Scientist: The target is a DUF4232 domain-containing protein from Pseudofrankia, possibly just one domain of it: MTVTACDGGDGSSVEPPVGTSTAGTSEPATPGTGGPTSPTGSASQGSGVGTTRPPTTAPAVPTCAASVLAAAIAGSEGAAGTVYTRITLTNNSSARCTLRGYPGASFADAAGNQLGAPADRTGNAGAAVVLAGGGKAEFTVLIAQTGALPGCDTPAGSTSAANLRVYPPDNTVALLVPMPQGQLACKSPSIHQLRVTSVAASR

The starting binder is a 116-residue nanobody, numbered sequentially along its chain: QVQLVESGGGLVRTGGSLRLSCAASGSTSGNLETKWYRQAPGLQREWIATIENPRNTYYASSVEGRFTGSRENEETVYLYLNNLEPEDTAVYYCEVFDFDSFRSYWGQGTQVTVSS

Folding the sequences together gives this model.
């Protein structure tokens, strides 16, 4: 009796070798730690006054907060295996604000739970976009069709996506963009269905 | 308006190599995604490679390990066809998606013929 088990058991959990996860990390603000200690003592004469202060610059235009932005699908274009979806971010406030860099994006179910992996970055980094009140920026979400993705090309590997969750650059609060009926999300968090471009000025 | 020119096709023997190019000219910002396809006689057009900006490349299993794509610059992409077989005989097309105009553009194709 000969029993031979051939097991090519391979973890395809290896992340794609996308070597572009450098730079562009936003840091959340952290509250300071309260710790009052006043050493009484002779004031040390620190580095002094003796250097000219840099000139005061013009006030910086603040980053657009998600709370003043509205996100919407502005159009889509299909190519083999990929749907390119244009998203606009509209400044609904009356004040100017700036967007720079890559939005975050992921699919979500109707309850808002994330489906599958968050989007990877693609394309050239863009310059900052200053939005006046009512102004628009845009970016593209590249959606791989589940039928073209091994592991997502069966009913068990995919599910309906209700929304796209969009995090404007440097924001931790998402905007929800309703997806068309029938949009499928790849369930596996190891399969990278989504990519996003950096924001650019809209026409 | 983007104009595409494929070139580099020709007749080559089995085991030979060719370099195809896809040159996009016009008023582009260089924010492009390039895909390669081929169509053999009597068959449907087949996707074979995607070259993303800046550096990601993807291949169909039928050509993986033999074909290599690279971006020369913002307007020009190459596809290196190595260890060619008669089954690789086809018209090769590039498609460019321009993120700024939000449009796809196609070339007219370049013929590759692999002889025994």
């Amino acid at each position: 009796m000969t029993v031979t088990a051939c097991d090519g058991g391979d973890g395809s959990s290896v992340e794609p070798p996308v070597g572009t996860s450098t730079a562009g990390t936003s840091e959340p603000a952290t509250p300071g730690t309260g710790g009052p200690t006043s050493p009484t003592g002779s004031a040390s004469q620190g580095s002094g006054v003796g250097t000219t202060r840099p000139p005061t610059t013009a006030p910086a235009v603040p980053t657009c907060a998600a709370s003043v932005l509205a996100a919407a699908i502005a159009g889509s274009e299909g190519a083999a295996g990929t749907v390119y979806t244009r998203i606009t971010l509209t400044n609904n406030s009356s004040a100017r604000c700036t967007l720079r860099g890559y939005p975050g994006a992921s699919f979500a179910d109707a309850a808002g739970n994330q489906l599958g992996a968050p989007a990877d970055r693609t394309g050239n980094a863009g310059a900052a976009v200053v939005l006046a009140g009512g102004g628009k920026a845009e970016f593209t979400v590249l959606i791989a069709q589940t039928g073209a993705l091994p592991g997502c090309d069966t009913p068990a590997g995919s599910t309906s996506a209700a929304n796209l969750r969009v995090y404007p650059p440097d924001n931790t609060v998402a905007l929800l963009v309703p997806m068309p009926q029938g949009q499928l999300a790849c369930k596996s968090p190891s399969i990278h269905q989504l990519r996003v471009t950096s924001v650019a000025a809209s026409r | 308006q983007v104009q595409l020119v494929e070139s580099g096709g020709g007749l080559v023997r089995t085991g030979g190599s060719l370099r195809l190019s896809c040159a996009a000219s016009g008023s582009t910002s260089g924010n492009l995604e390039t895909k390669w396809y081929r169509q053999a006689p009597g068959l449907q057009r087949e996707w074979i490679a995607t070259i993303e900006n800046p550096r990601n490349t993807y291949y169909a299993s039928s050509v993986e390990g033999r074909f290599t794509g690279s971006r020369e610059n913002e307007e020009t992409v190459y596809l290196y066809l190595n260890n060619l077989e008669p089954e690789d005989t086809a018209v090769y097309y590039c498609e460019v998606f321009d993120f700024d105009s939000f449009r796809s553009y196609w070339g007219q194709g370049t013929q590759v013929t692999v002889s025994s």

What is the site like?

Colleague: Target strands supply Gly75 to Ala79, Thr82, Tyr84 to Arg86, Thr140, Leu142 and Arg195, while loops add Ala80, Thr122 to Asn124 and Thr197. All structures and outcomes here are computed, with each effect resting on a model's assessment of the interface rather than a measurement.

Scientist: The first trial is Phe102Leu, in the binder's CDR3. What does the phenylalanine touch?

Colleague: The starting design has no reliable pose, so no contacts can be assigned. The swap ranks lower, and the variant cannot be placed either.

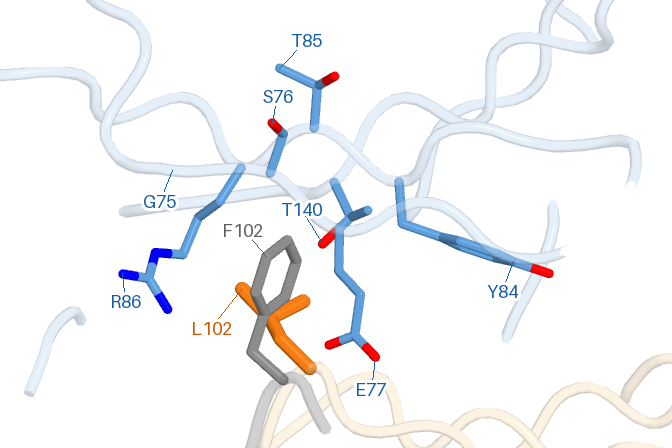
Phe102Leu near target Glu77, Tyr84 and Arg86, with the old side chain gray, the new one orange and target residues blue. The close-ups each come from a single predicted structure, whose polar contacts are dashed; the discussion ignores those that don't recur across predictions.

Scientist: And Phe102Tyr?

Colleague: From the same uncertain start, it is predicted to bind worse. No dependable pose emerges to show what the added hydroxyl does.

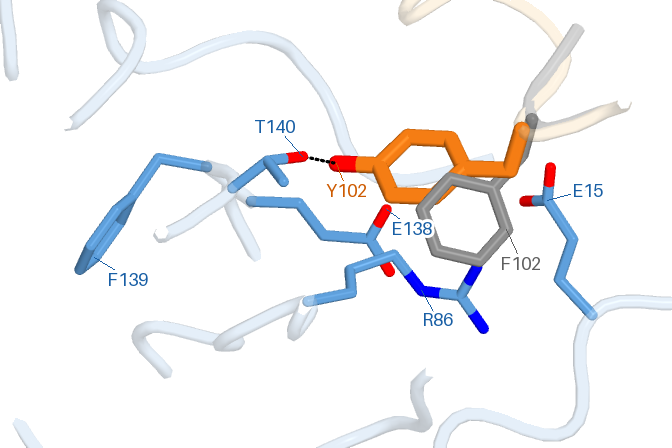
Phe102Tyr with target Glu15, Arg86 and Thr140.

Scientist: What about Phe99Trp, also in CDR3?

Colleague: Phe99's partners are likewise unknown. The predicted effect of the larger ring is negative, and the pose stays unresolved.

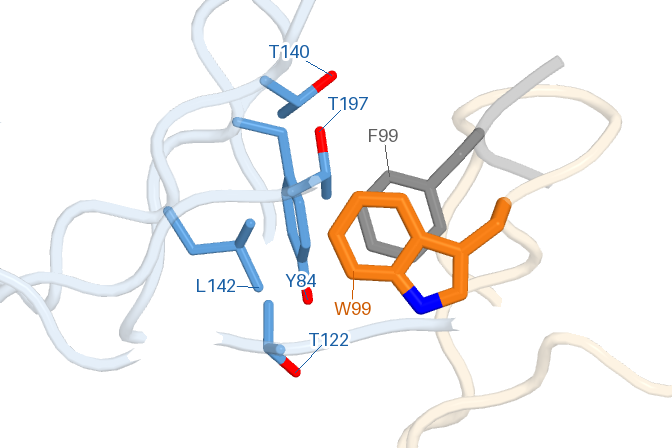
Phe99Trp with target Tyr84, Thr140 and Leu142.

Scientist: How does Glu52Gln fare, in CDR2?

Colleague: Glu52 has no assignable contacts, and removing its charge ranks lower. Without a trustworthy pose, the cause is open.

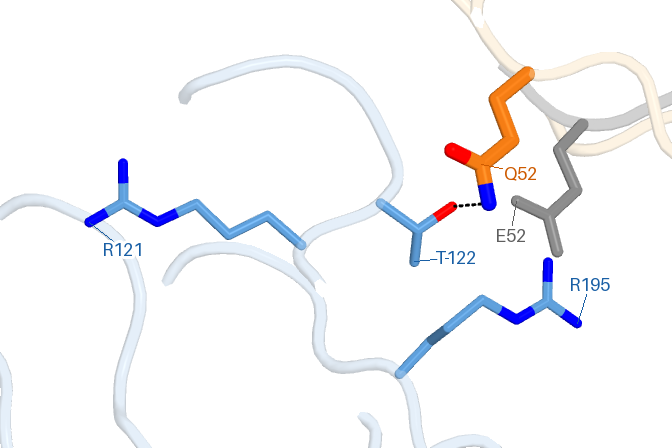
Glu52Gln with target Arg121, Thr122 and Arg195.

Scientist: Back in CDR3, what does Ser101Asn do?

Colleague: Ser101 cannot be placed against the target. The swap is predicted to strengthen binding and enters the parent sequence, our running best. A pose now emerges, but Asn101 only grazes target Arg203, too little to explain the gain.

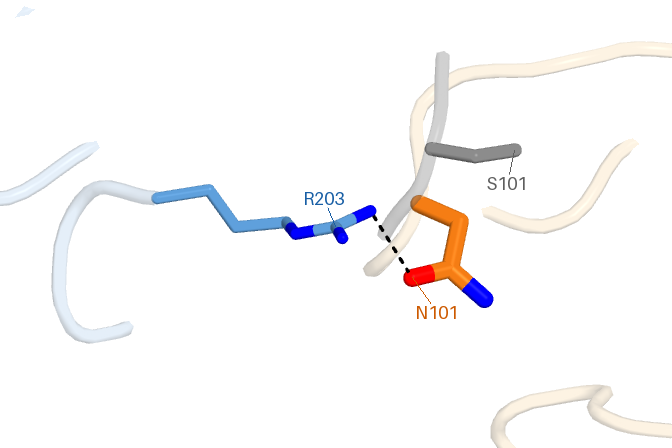
Ser101Asn with target Arg203.

Scientist: What happens with Asn56Tyr, in CDR2?

Colleague: Asn56 makes no persistent contact with the target. The variant ranks far lower and loses its defined pose, which the contacts do not account for.

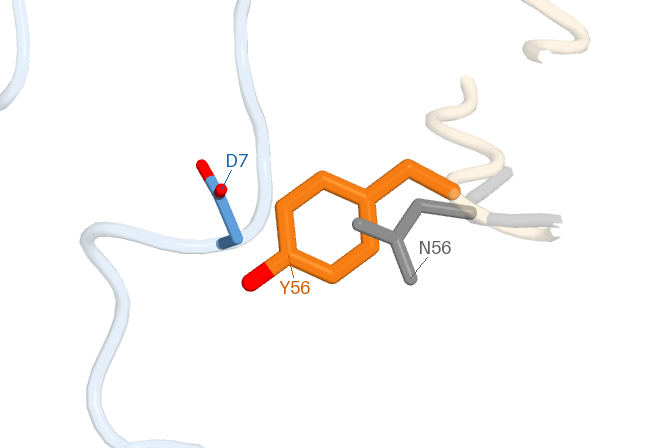
Asn56Tyr with target Asp7.

Scientist: And Ser104Arg, in CDR3?

Colleague: Ser104 also lacks a lasting partner. This variant is predicted to bind better and becomes the parent sequence. Arg104 hydrogen-bonds to the backbone of target Gly78 and lies against Ala79. The binder repositions, and its Lys35 gains a salt bridge with target Glu15 and a hydrogen bond to Tyr84. Arginine's length probably lets it reach a strand that serine cannot.

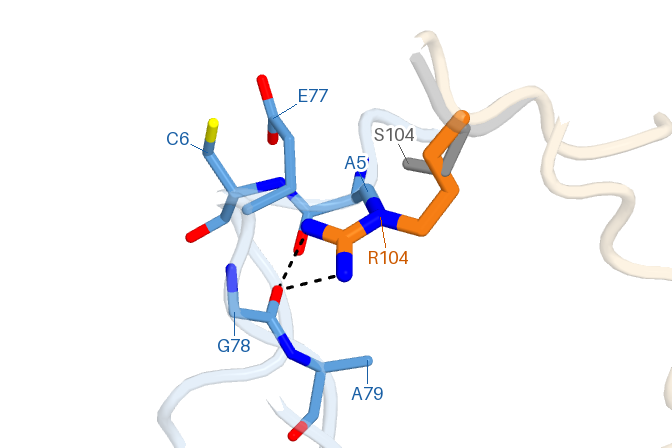
Ser104Arg with target Glu77, Gly78 and Ala79.

Scientist: What about arginine at another position, Phe99Arg?

Colleague: In the current parent sequence, Phe99 rests against target Tyr84, Gly123, Thr140, Leu142 and Thr197. The swap is predicted to weaken binding greatly, leaving no reliable pose. A charge is probably costly to bury against the nonpolar surfaces of Tyr84 and Leu142.

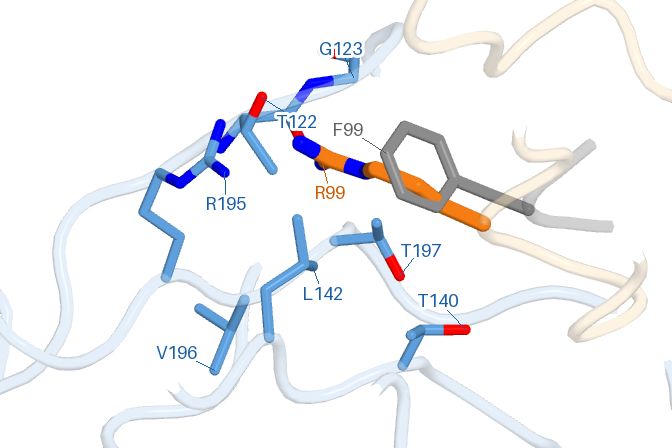
Phe99Arg with target Thr140, Leu142 and Arg195.

Scientist: How about Phe97Tyr, in CDR3?

Colleague: Phe97 sits against target Glu77 and Tyr84. The predicted effect is strongly negative, and the binder can no longer be placed with confidence. There may be no room or partner for the hydroxyl.

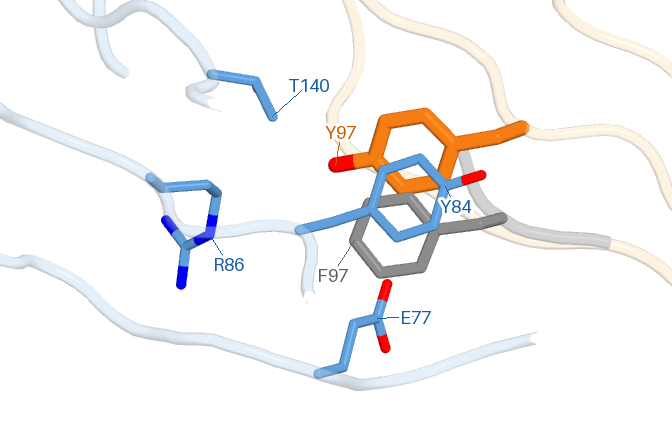
Phe97Tyr with target Glu77 and Tyr84.

Scientist: What does Arg104Val do?

Colleague: Arg104 has its hydrogen bond to the target's Gly78 backbone and its contact with Ala79. The variant ranks lower, so arginine stays. Val104 touches target Glu77, Ala79 and Tyr84, but its side chain cannot hydrogen-bond. In the altered pose, binder Glu95 gains a bond to the target's Ala80 backbone, while binder Gly30 and Asn31 lose theirs to Asn124. Nonpolar packing seems a poor substitute for arginine's polar reach.

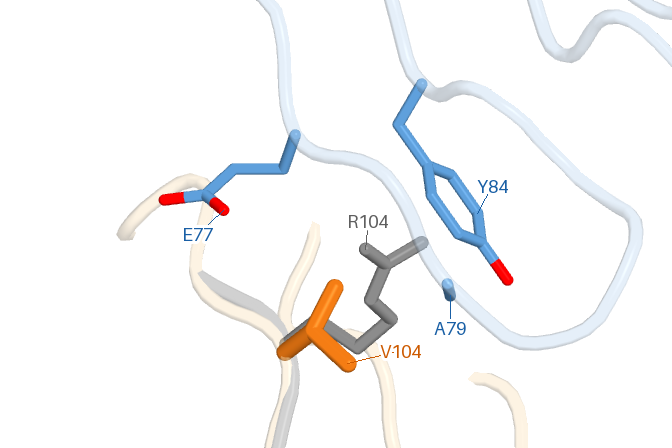
Arg104Val with target Glu77, Ala79 and Tyr84.

Scientist: And Phe99Leu?

Colleague: Phe99 still lies on the target patch around Tyr84 and Leu142. The swap is predicted to strengthen binding and is carried forward. Leu99 keeps those two contacts, and its backbone hydrogen-bonds to target Thr140. As the pose adjusts, binder Glu33 meets target Tyr84, and binder Lys35 touches Ala79 and bonds to the Ala80 backbone, although binder Gly30 and Asn31 let go of Asn124. Given the tryptophan and arginine results, a smaller hydrophobic side chain may seat the binder best.

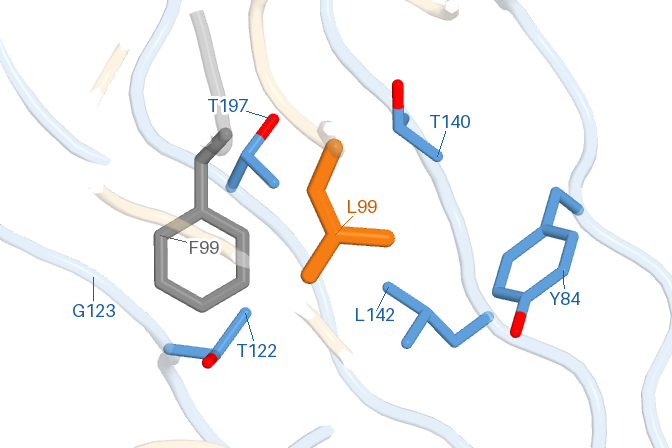
Phe99Leu with target Tyr84, Thr140 and Leu142.

Scientist: What happens with Gly30Asp, in CDR1?

Colleague: Gly30 now has no consistent target contact. The variant is predicted to bind much worse. Asp30 does hydrogen-bond to target Asn124, but the binder moves. The new bond cannot explain the loss; perhaps the loop needs glycine's flexibility.

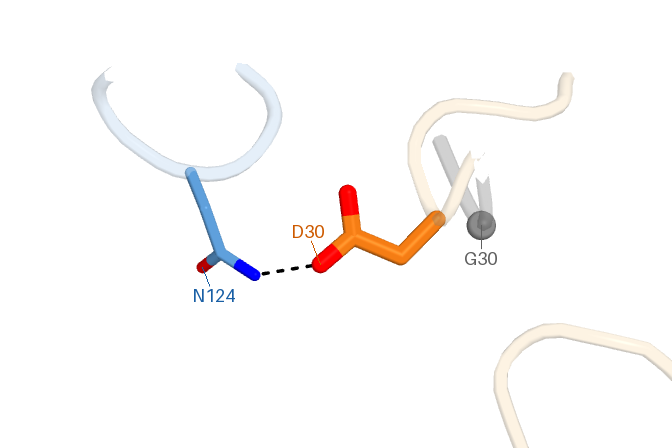
Gly30Asp with target Asn124.

Scientist: How does Phe102Tyr fare in this parent sequence?

Colleague: Here Phe102 nestles among target Gly75, Ser76, Glu77, Tyr84, Thr85, Arg86 and Thr140. The swap ranks far lower. In a changed pose, Tyr102 hydrogen-bonds to the backbones of Gly75, Ser76, Glu77 and Tyr84, but no longer packs against Gly75, Ser76 or Thr85. Accommodating the hydroxyl may spoil the ring's close fit, so extra hydrogen bonds need not help.

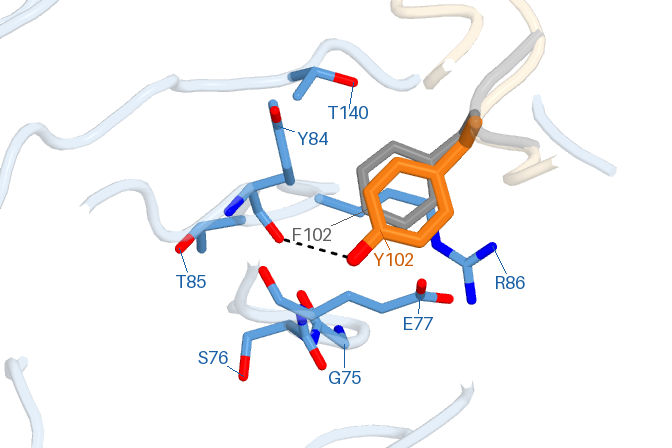
Phe102Tyr with target Gly75 to Glu77 and Tyr84 to Arg86.

Scientist: What about Phe97Ile?

Colleague: Phe97 still contacts target Glu77 and Tyr84. Isoleucine is predicted to weaken binding sharply, with no dependable pose. Hydrophobicity alone seems insufficient, perhaps because a branched chain cannot replace a flat ring.

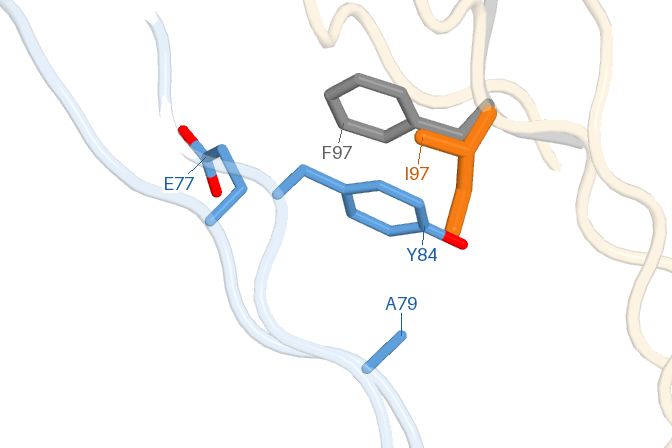
Phe97Ile with target Glu77, Ala79 and Tyr84.

Scientist: And Phe102Leu on this background?

Colleague: Phe102 spans the target strands bearing Glu77, Tyr84 and Thr140. The predicted effect is large and negative, and the pose becomes uncertain. Leucine probably covers too little of that surface, while tyrosine brings an awkward polar tip.

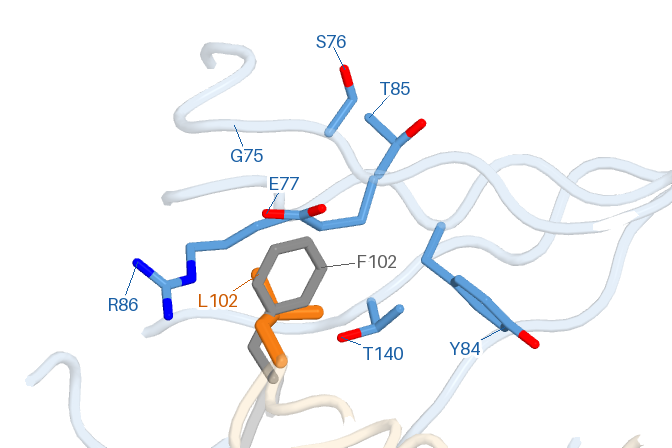
Phe102Leu with target Glu77, Tyr84, Arg86 and Thr140.

Scientist: What does Phe97Gly do?

Colleague: It removes the ring that touches target Glu77 and Tyr84. The variant ranks much lower and has no settled pose. Glycine likely leaves a gap and may loosen the binder's own structure. All three replacements suggest that phenylalanine's particular shape matters here.

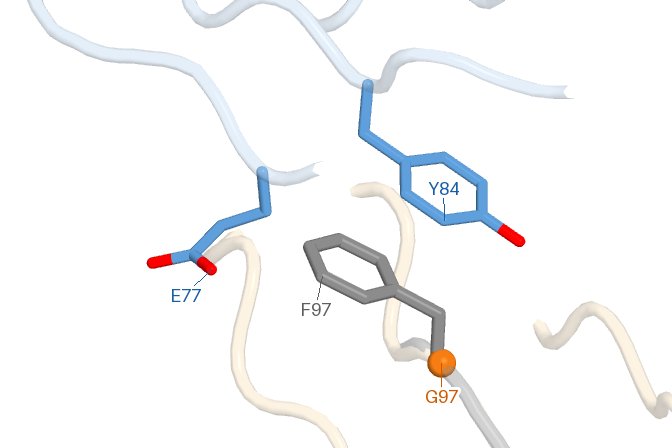
Phe97Gly with target Glu77 and Tyr84.

Scientist: Which design comes out best overall?

Colleague: Phe99Leu+Ser101Asn+Ser104Arg ranks far higher than the start and has a confidently predicted interface. Its sequence is: QVQLVESGGGLVRTGGSLRLSCAASGSTSGNLETKWYRQAPGLQREWIATIENPRNTYYASSVEGRFTGSRENEETVYLYLNNLEPEDTAVYYCEVFDLDNFRRYWGQGTQVTVSS

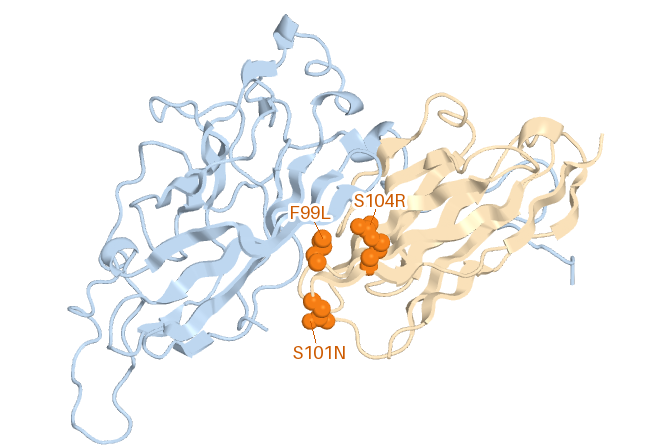
The whole final complex, with the target pale blue, the binder pale orange and side chains that differ from the start as orange spheres.

Scientist: So what does this target want from a binder?

Colleague: The predictions favor a nonpolar core around target Tyr84, made of binder Phe97, Leu99 and Phe102. Positions 97 and 102 do best with phenylalanine, and 99 with a medium-sized hydrophobic side chain against Tyr84 and Leu142. Position 104 suits a long, positive one: in the final model, Arg104 forms a salt bridge with target Glu77 and bonds to the Gly78 backbone. Asn101 is favored too, despite having no steady contact there.

Around that core, binder Glu33 and Glu52 pair with target Arg195, which may explain why Glu52Gln ranks lower. Binder Asn31 and the Asn53 backbone bond to target Thr122, and binder Lys35, Tyr37 and Trp47 gather around target Ala80. Of these surrounding positions, only 52 is probed by a swap.

The predictions argue against adding a hydroxyl or removing the ring at 97 or 102, extra bulk or positive charge at 99, valine at 104, aspartate at 30 and tyrosine at 56. Whether any of these designs really binds is unknown.